# A nanobody against a putative gamma-glutamylcyclotransferase

Our starting design was a nanobody that held its target mainly through CDR3. That target was a putative gamma-glutamylcyclotransferase from Cellvibrionales, possibly just one domain of it. The structures and binding effects you will see were all predicted, and experiments might tell a different story.

Target sequence: MQAIFLYGSLMDTEIRRHVFADTVSPGQVRPAVARDHRTLTYPGETFPILVPQPGGLVQGEVLLSPNSEALARMAFYEGDEYGMAALNIELENGQQLTAHYNQASNEELPVTEPWCFHQWQRSERDTLVEMCRQYMHRCWGKMSVLEADAVWQELQSLRA

Starting nanobody: QVQLQESGGGLVQAGGSLRLSCTTSGLTSSIVAFSWFRQAPGEEREFVGAIYRFTGATDYADSVKGRFTISRDNAKNTFYLQMNSLKTEDTAVYYCAAIERPIAGPSSSRYYWGQGTQVTVSS

Modelled complex:
């Protein structure tokens, strides 16, 4: 299965450009809907968690047919500590397909706040774009994810 | 509540060895890694090394590779930093940390810190 459901920051085209570089073309990403799901976050946090929710709807995107480098870049940026899960998604033409997404920890989910992509774009996006640019530039191909996490924390502290 | 406690710091001569311990409690399933950092006076806190909680994979800063080793004892909820071939430039306060990632990747990372333990390497 070579379809990835995007429901967070990777829906932003500039974030995607820094993460994937030239390994993903614009035609590989299409609008997609996940029914019976919602995006939530912890109070005061800015990242989404995709959770099952009867009657819910997530308007996201699907990345089709990523090559091995694109997948490795995505895993470096998003991590893979909890593995991928599968879900059914619906394209604009009504076609359904199975996609995969990075799942969150399913224990101790104190998530109650709705997460909205467009609100995130207005208030949080610009900081993350610059952090993502520097993180991928300094760390991709040069260090492990654990060492790179320390670089992320440094970048975050400089912008506080 | 995630809590960490360092022990094992002290005075050691250059070329010697020391083992630090970090006892953990209150871990959640979103704690994904354990790490050691150090901070010398007037310096920024720097990464020393880390161990992934579930795979046991490790990584180290270049300045300590080959000299320092991180390990865990799950039965004791403790992870360790074995420091060999110590140099005077290893003198610092050493902090252990647990890294929480409710979603994977660094964008959700939260660090829980111990209080620090002093390591002094004399010439």
């Amino acid at each position: 299965m070579q379809a990835i459901f995007l429901y967070g920051s990777l829906m932003d085209t500039e974030i995607r450009r820094h993460v994937f570089a030239d390994t993903v073309s614009p035609g590989q990403v299409r609008p997609a809907v996940a029914r019976d799901h919602r995006t939530l976050t912890y109070p005061g946090e800015t990242f989404p968690i995709l959770v099952p929710q009867p009657g819910g709807l997530v308007q996201g995107e699907v990345l089709l047919s990523p090559n091995s480098e694109a997948l490795a870049r995505m895993a470096f940026y998003e991590g893979d500590e909890y593995g991928m899960a599968a879900l059914n998604i619906e394209l604009e033409n009504g076609q359904q397909l199975t996609a995969h997404y990075n799942q969150a920890s399913n224990e101790e989910l104190p998530v109650t706040e709705p997460w909205c992509f467009h609100q995130w774009q207005r208030s949080e996006r610009d900081t993350l774009v610059e952090m993502c640019r520097q993180y991928m530039h300094r760390c991709w191909g040069k260090m492990s994810v654990l060492e790179a996490d320390a670089v992320w924390q440094e970048l975050q502290s400089l912008r506080a | 509540q995630v809590q960490l406690q360092e022990s094992g710091g002290g005075l050691v001569q250059a070329g010697g060895s020391l083992r630090l311990s970090c006892t953990t409690s209150g871990l959640t399933s979103s704690i994904v890694a354990f790490s050691w950092f150090r901070q010398a006076p007037g310096e920024e806190r720097e990464f020393v090394g880390a161990i992934y909680r579930f795979t046991g994979a490790t990584d180290y800063a270049d300045s300590v590779k080959g000299r320092f080793t991180i390990s865990r004892d799950n039965a004791k909820n403790t992870f360790y930093l074995q420091m060999n071939s110590l140099k005077t430039e290893d003198t610092a306060v050493y902090y252990c940390a647990a890294i929480e990632r409710p979603i994977a990747g660094p964008s959700s990372s939260r660090y829980y810190w111990g209080q620090g333990t002093q390591v002094t390497v004399s010439s």

Numbering runs sequentially along each chain, not by an antibody scheme. CDR3 stretched from a target loop bearing Tyr42, Glu45 and Phe47, past an acidic patch around Glu81, to a helix bearing Asp149 and Trp152. CDR2 and the framework rested against the start of that helix, while CDR1 reached the target's Tyr82 and Glu107.

## The CDR3 loop

The first trial was R101L, and predicted affinity fell sharply. The binder's Arg101 had formed salt bridges with the target's Glu81 and Asp149, and its backbone had hydrogen-bonded to Tyr82. With leucine, the complex could not be modelled reliably. Presumably these acids needed a positive partner, so arginine stayed.

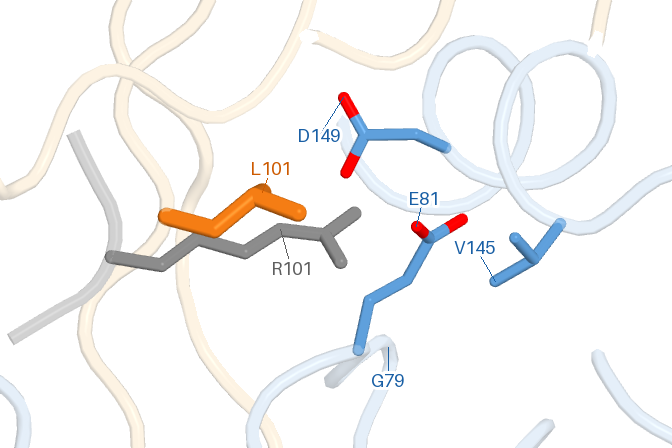
R101L near the target's Glu81 and Asp149, with the old side chain gray, the new one orange and target residues blue. Dashes in these pictures mark polar contacts in a single prediction; the discussion ignores those that don't recur across predictions.

With I103G, predicted affinity rose sharply. The binder's Ile103 had packed against the target's Phe47, Ile49 and Ala104, whereas glycine only grazed that surface. Nearby, the binder's Ala104 settled onto the target's Phe47, and its Arg110 gained a hydrogen bond to the backbone of the target's Gly44. CDR1 also rearranged its hydrogen bonds. Why would removing a hydrophobic contact help? Glycine may have relieved crowding or allowed a better bend in the loop. This design became the running best.

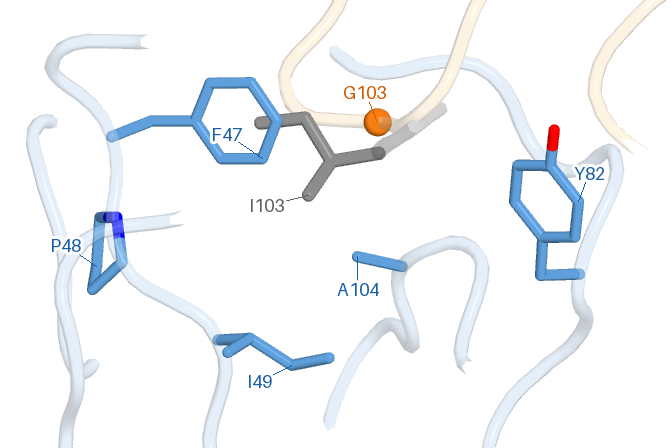
I103G beside the target's Phe47, Ile49 and Ala104.

G103R, at the same position, ranked far lower. Where glycine had made little contact, arginine lay against the target's Tyr42 and Phe47 and formed a salt bridge with Glu45. But the binder's Ser29 and Ser30 changed or lost hydrogen bonds, and its framework Phe37 left the target's Ala150. A long side chain here seemed to disturb the wider fit, and we kept glycine.

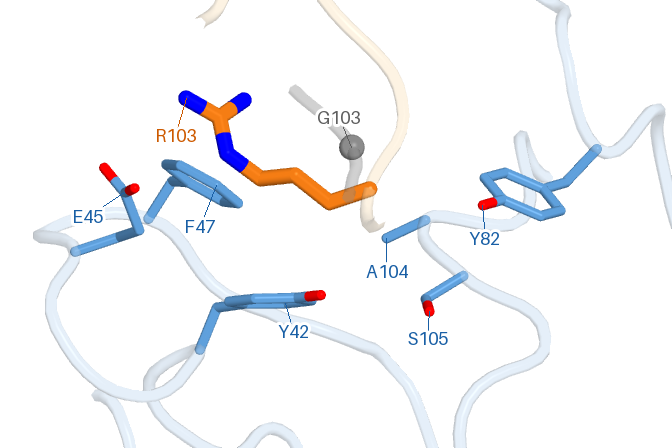
G103R among the target's Tyr42, Glu45 and Phe47.

S108P was predicted to be very harmful. The binder's Ser108 had rested on the target's Phe47, and with proline no dependable pose emerged. Proline restricts the backbone and removes its amide hydrogen, either of which might have upset the loop.

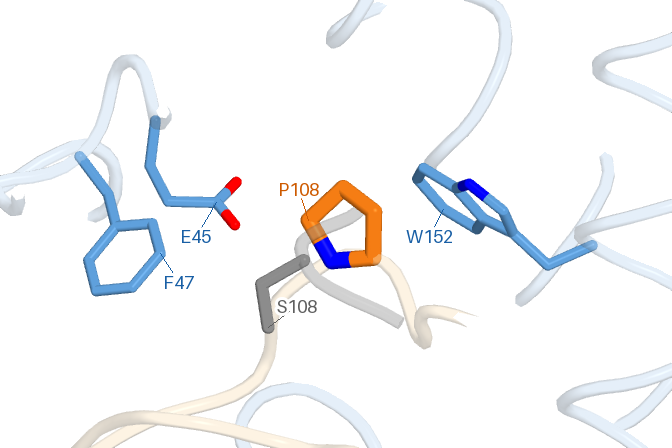
S108P, with the variant laid onto the earlier pose, near the target's Glu45, Phe47 and Trp152.

A104V left predicted affinity about where it was. The binder's alanine had touched the target's Phe47, while valine leaned on Glu78 and Asn102 instead. The binder's Pro106 picked up the target's Tyr77, but its Arg110 lost the bond to Gly44. This looked like an even trade, and alanine remained.

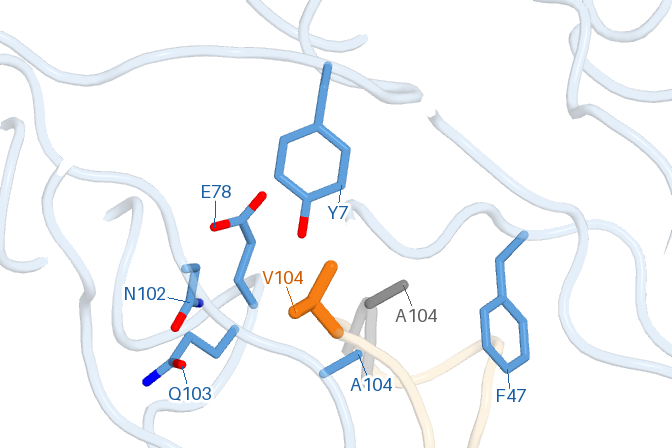
A104V near the target's Phe47, Glu78 and Asn102.

Next came S108V, which ranked far below the running best. Serine's contact with the target's Phe47 again gave way to an uncertain pose. Valine is only modestly larger, but it is branched and has no hydroxyl, so the site may have depended on something small and polar.

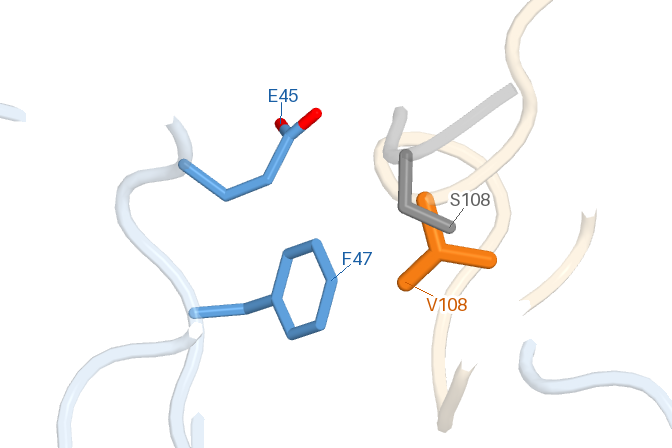
S108V beside the target's Glu45 and Phe47.

For S108Y, predicted affinity fell steeply. Tyrosine did find a place, but against the target's Trp152 and Gln156 rather than Phe47. Although new contacts formed, the binder's Phe37, Ala104 and Pro106 came away from the target's Ala150, Phe47 and Tyr135, respectively. The ring apparently fitted only by shifting the binder, and Ser108 was retained.

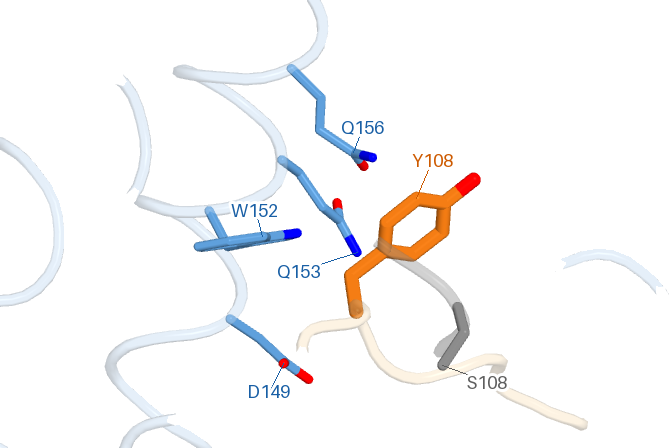
S108Y, with the old binder laid onto the new pose, near the target's Trp152 and Gln156.

R101Y was predicted to do serious harm. Arginine's salt bridges to the target's Glu81 and Asp149 were no longer possible, and the binder had no reliable placement. Tyrosine offers size and a hydrogen-bond donor but, like leucine, no positive charge. That pointed to charge as the likely requirement, and Arg101 stayed.

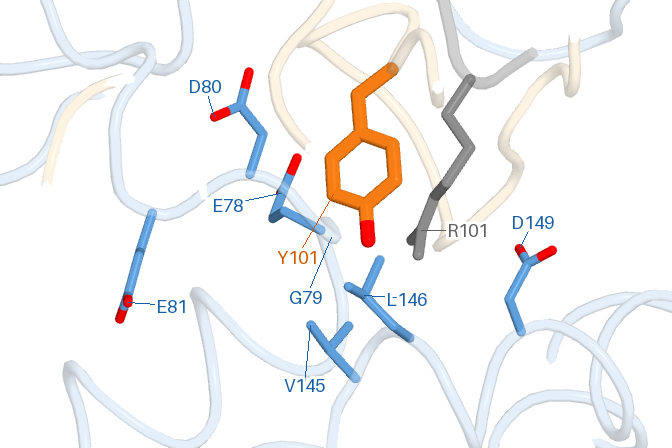
R101Y near the target's Glu78, Asp80, Glu81 and Asp149.

## Around the target's acidic loops

V32I, in CDR1, was predicted to be helpful. Both valine and isoleucine packed against the target's Glu81, so the contacts alone did not explain the gain. The extra carbon may have filled the space a little better. Ile32 joined Gly103 in the running best.

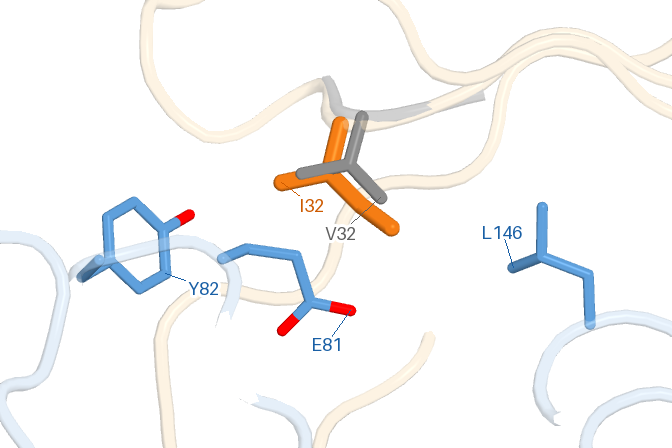
V32I beside the target's Glu81, Tyr82 and Leu146.

R110K ranked lower. Lysine kept the salt bridge that the binder's arginine had made with the target's Glu45, so charge was evidently not the whole story. Arginine's broad, flat tip can donate hydrogen bonds in more directions, which may have suited this loop better. We carried arginine on.

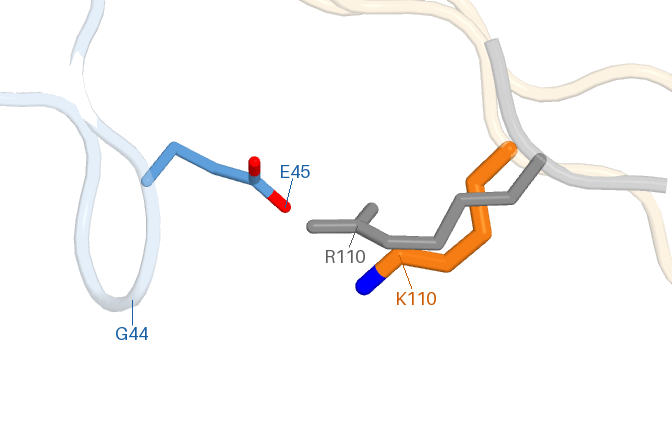
R110K next to the target's Gly44 and Glu45.

Then came Y52R+F54R+P102L, and predicted affinity rose. In CDR2, Tyr52 had packed on the target's Leu146, whereas Arg52 formed a salt bridge with Asp80. The binder's Phe54 had lacked a steady partner, and Arg54 merely brushed the target's Glu81. In CDR3, Leu102 kept proline's contact with the target's Tyr42 and added Phe47, though the backbone hydrogen bond to Ser105 went. The binder's Arg101 also gained contacts with the target's Tyr82 and the backbone of Glu78.

Positive charge beside acids and leucine against aromatic rings both made chemical sense, but we could not credit any one mutation. All three entered the running best.

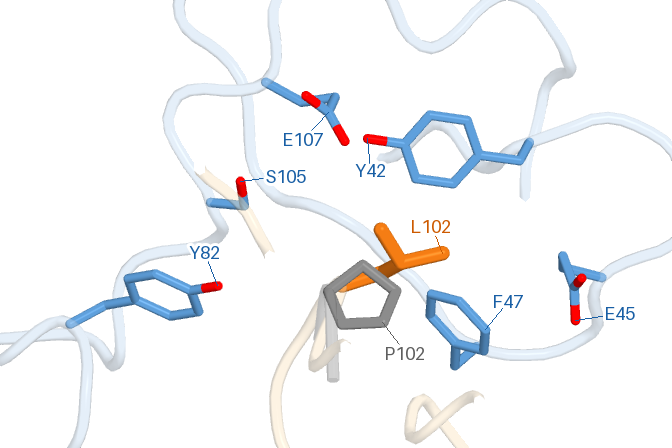
P102L, one of this trial's mutations, near the target's Tyr42, Phe47 and Ser105.

## CDR3 against the target's aromatic residues

G103L lowered predicted affinity by a wide margin. Leucine filled the space that glycine had left open, touching the target's Phe47, Ile49 and Ala104 just as the original isoleucine had. Meanwhile, the binder's Ile32 and Arg101 stopped packing on the target's Tyr82, and Arg101 lost its bond to the Glu78 backbone. Isoleucine, arginine and leucine had now each fared worse than glycine, suggesting that bulk here cost the neighbors more than it earned. Gly103 stayed.

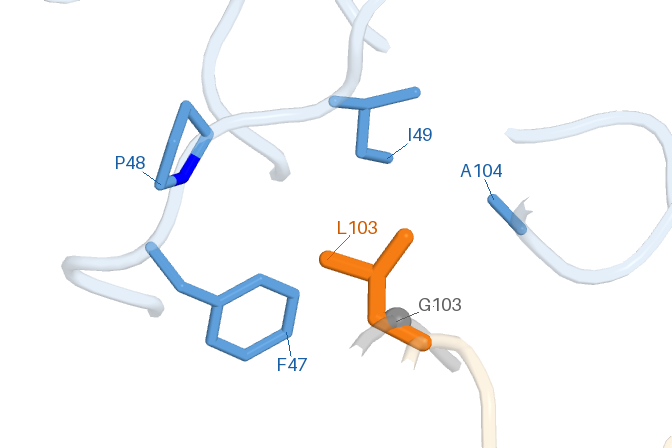
G103L against the target's Phe47, Ile49 and Ala104.

One position earlier, L102G ranked much lower. The binder's leucine had covered the target's Tyr42 and Phe47, while glycine offered only a backbone hydrogen bond to Tyr82. The binder's Ile32 also lost its hold on that tyrosine. Proline and leucine had both supplied a nonpolar surface, which this position probably needed, and leucine was kept.

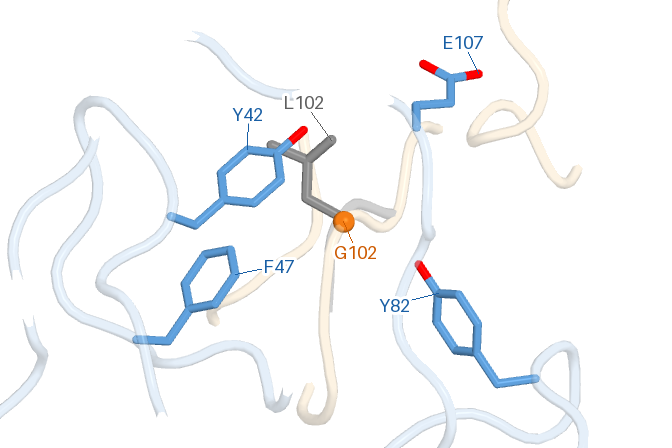
L102G near the target's Tyr42, Phe47 and Tyr82.

## CDR1 and the far side of CDR3

S29M+S108W+S109H was predicted to be strongly harmful. The binder's Ser29 had hydrogen-bonded to the target's Glu108, whereas methionine lay on Glu107 and made a backbone bond to Tyr82. In CDR3, Trp108 still touched the target's Phe47, and His109 preserved serine's hydrogen bond to Asp149 while also packing against it.

However, the binder's Arg101 lost its salt bridge to Asp149, and both it and Ser30 lost their backbone bonds to the target's Tyr82. Given the earlier results at 108, tryptophan was a reasonable suspect, but this trial could not separate the mutations. None was kept.

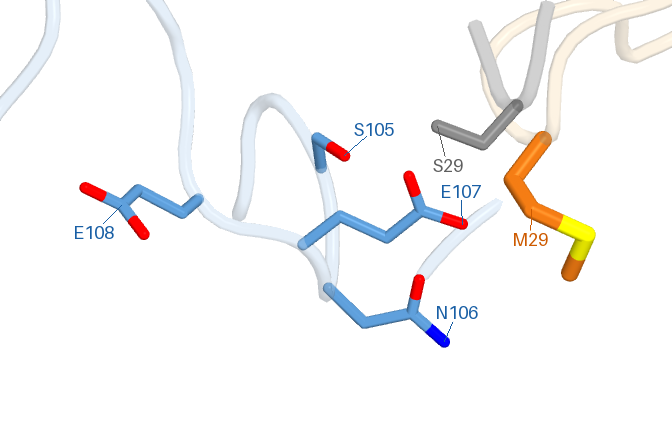
S29M, one of this trial's mutations, beside the target's Ser105, Glu107 and Glu108.

S29H was predicted to be harmless, with no clear gain. In place of serine's hydrogen bond to the target's Glu108, histidine bonded to and packed on Glu107, with a backbone hydrogen bond to Glu108. The binder's Leu102 also gained a backbone bond to the target's Ser105. This edge of the interface seemed to accept either polar residue, and serine stayed.

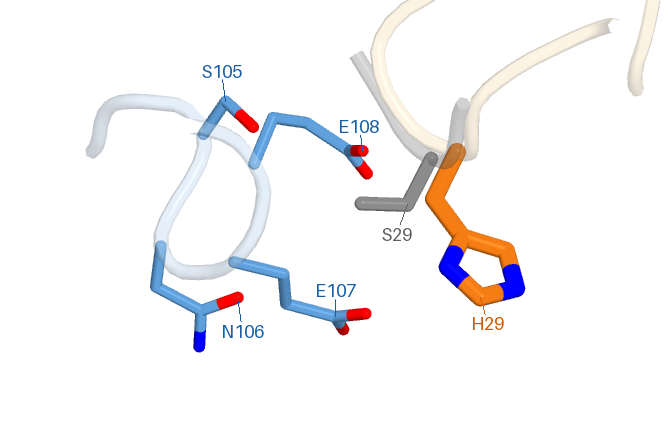
S29H beside the target's Glu107 and Glu108.

## The whole interface

The best design overall carried V32I+Y52R+F54R+P102L+I103G. It ranked far higher than the starting nanobody, and its interface was predicted with confidence.

Final nanobody: QVQLQESGGGLVQAGGSLRLSCTTSGLTSSIIAFSWFRQAPGEEREFVGAIRRRTGATDYADSVKGRFTISRDNAKNTFYLQMNSLKTEDTAVYYCAAIERLGAGPSSSRYYWGQGTQVTVSS

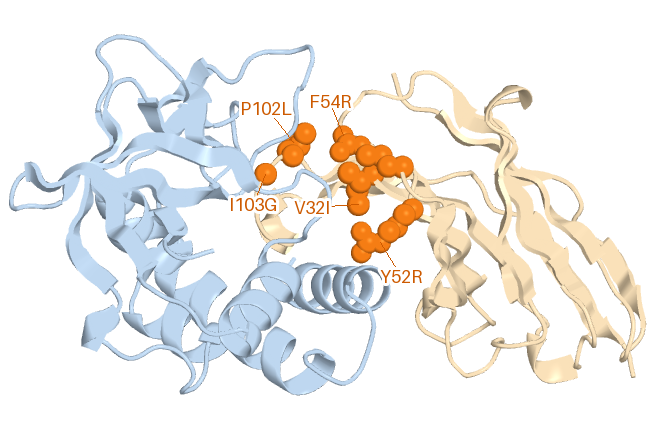
The whole final complex, with the target pale blue, the binder pale orange and the side chains that differ from the start as orange spheres.

So what did this target want? The predictions favored positive charge facing its acids: the binder's Arg101 at Asp149, and arginine rather than lysine at 110 for Glu45. Arg52 at the target's Asp80 fitted that pattern, though it and Arg54 were never tested alone. The predictions also favored nonpolar side chains, with the binder's Leu102 over the target's Tyr42 and Phe47, and its Ile32 against Glu81 and Tyr82.

Within CDR3, they favored glycine at 103 and serine at 108. The binder's Pro106 against the target's Tyr135 and Trp152, and its Ser109 and Tyr111 bonded to Asp149, persisted from the start, although their individual worth was not isolated. Binder positions 29 and 104 allowed some freedom.

What the predictions disfavored was removing the charge at 101, stripping the side chain from 102, or putting anything larger at 103 or 108, even when it made attractive contacts of its own.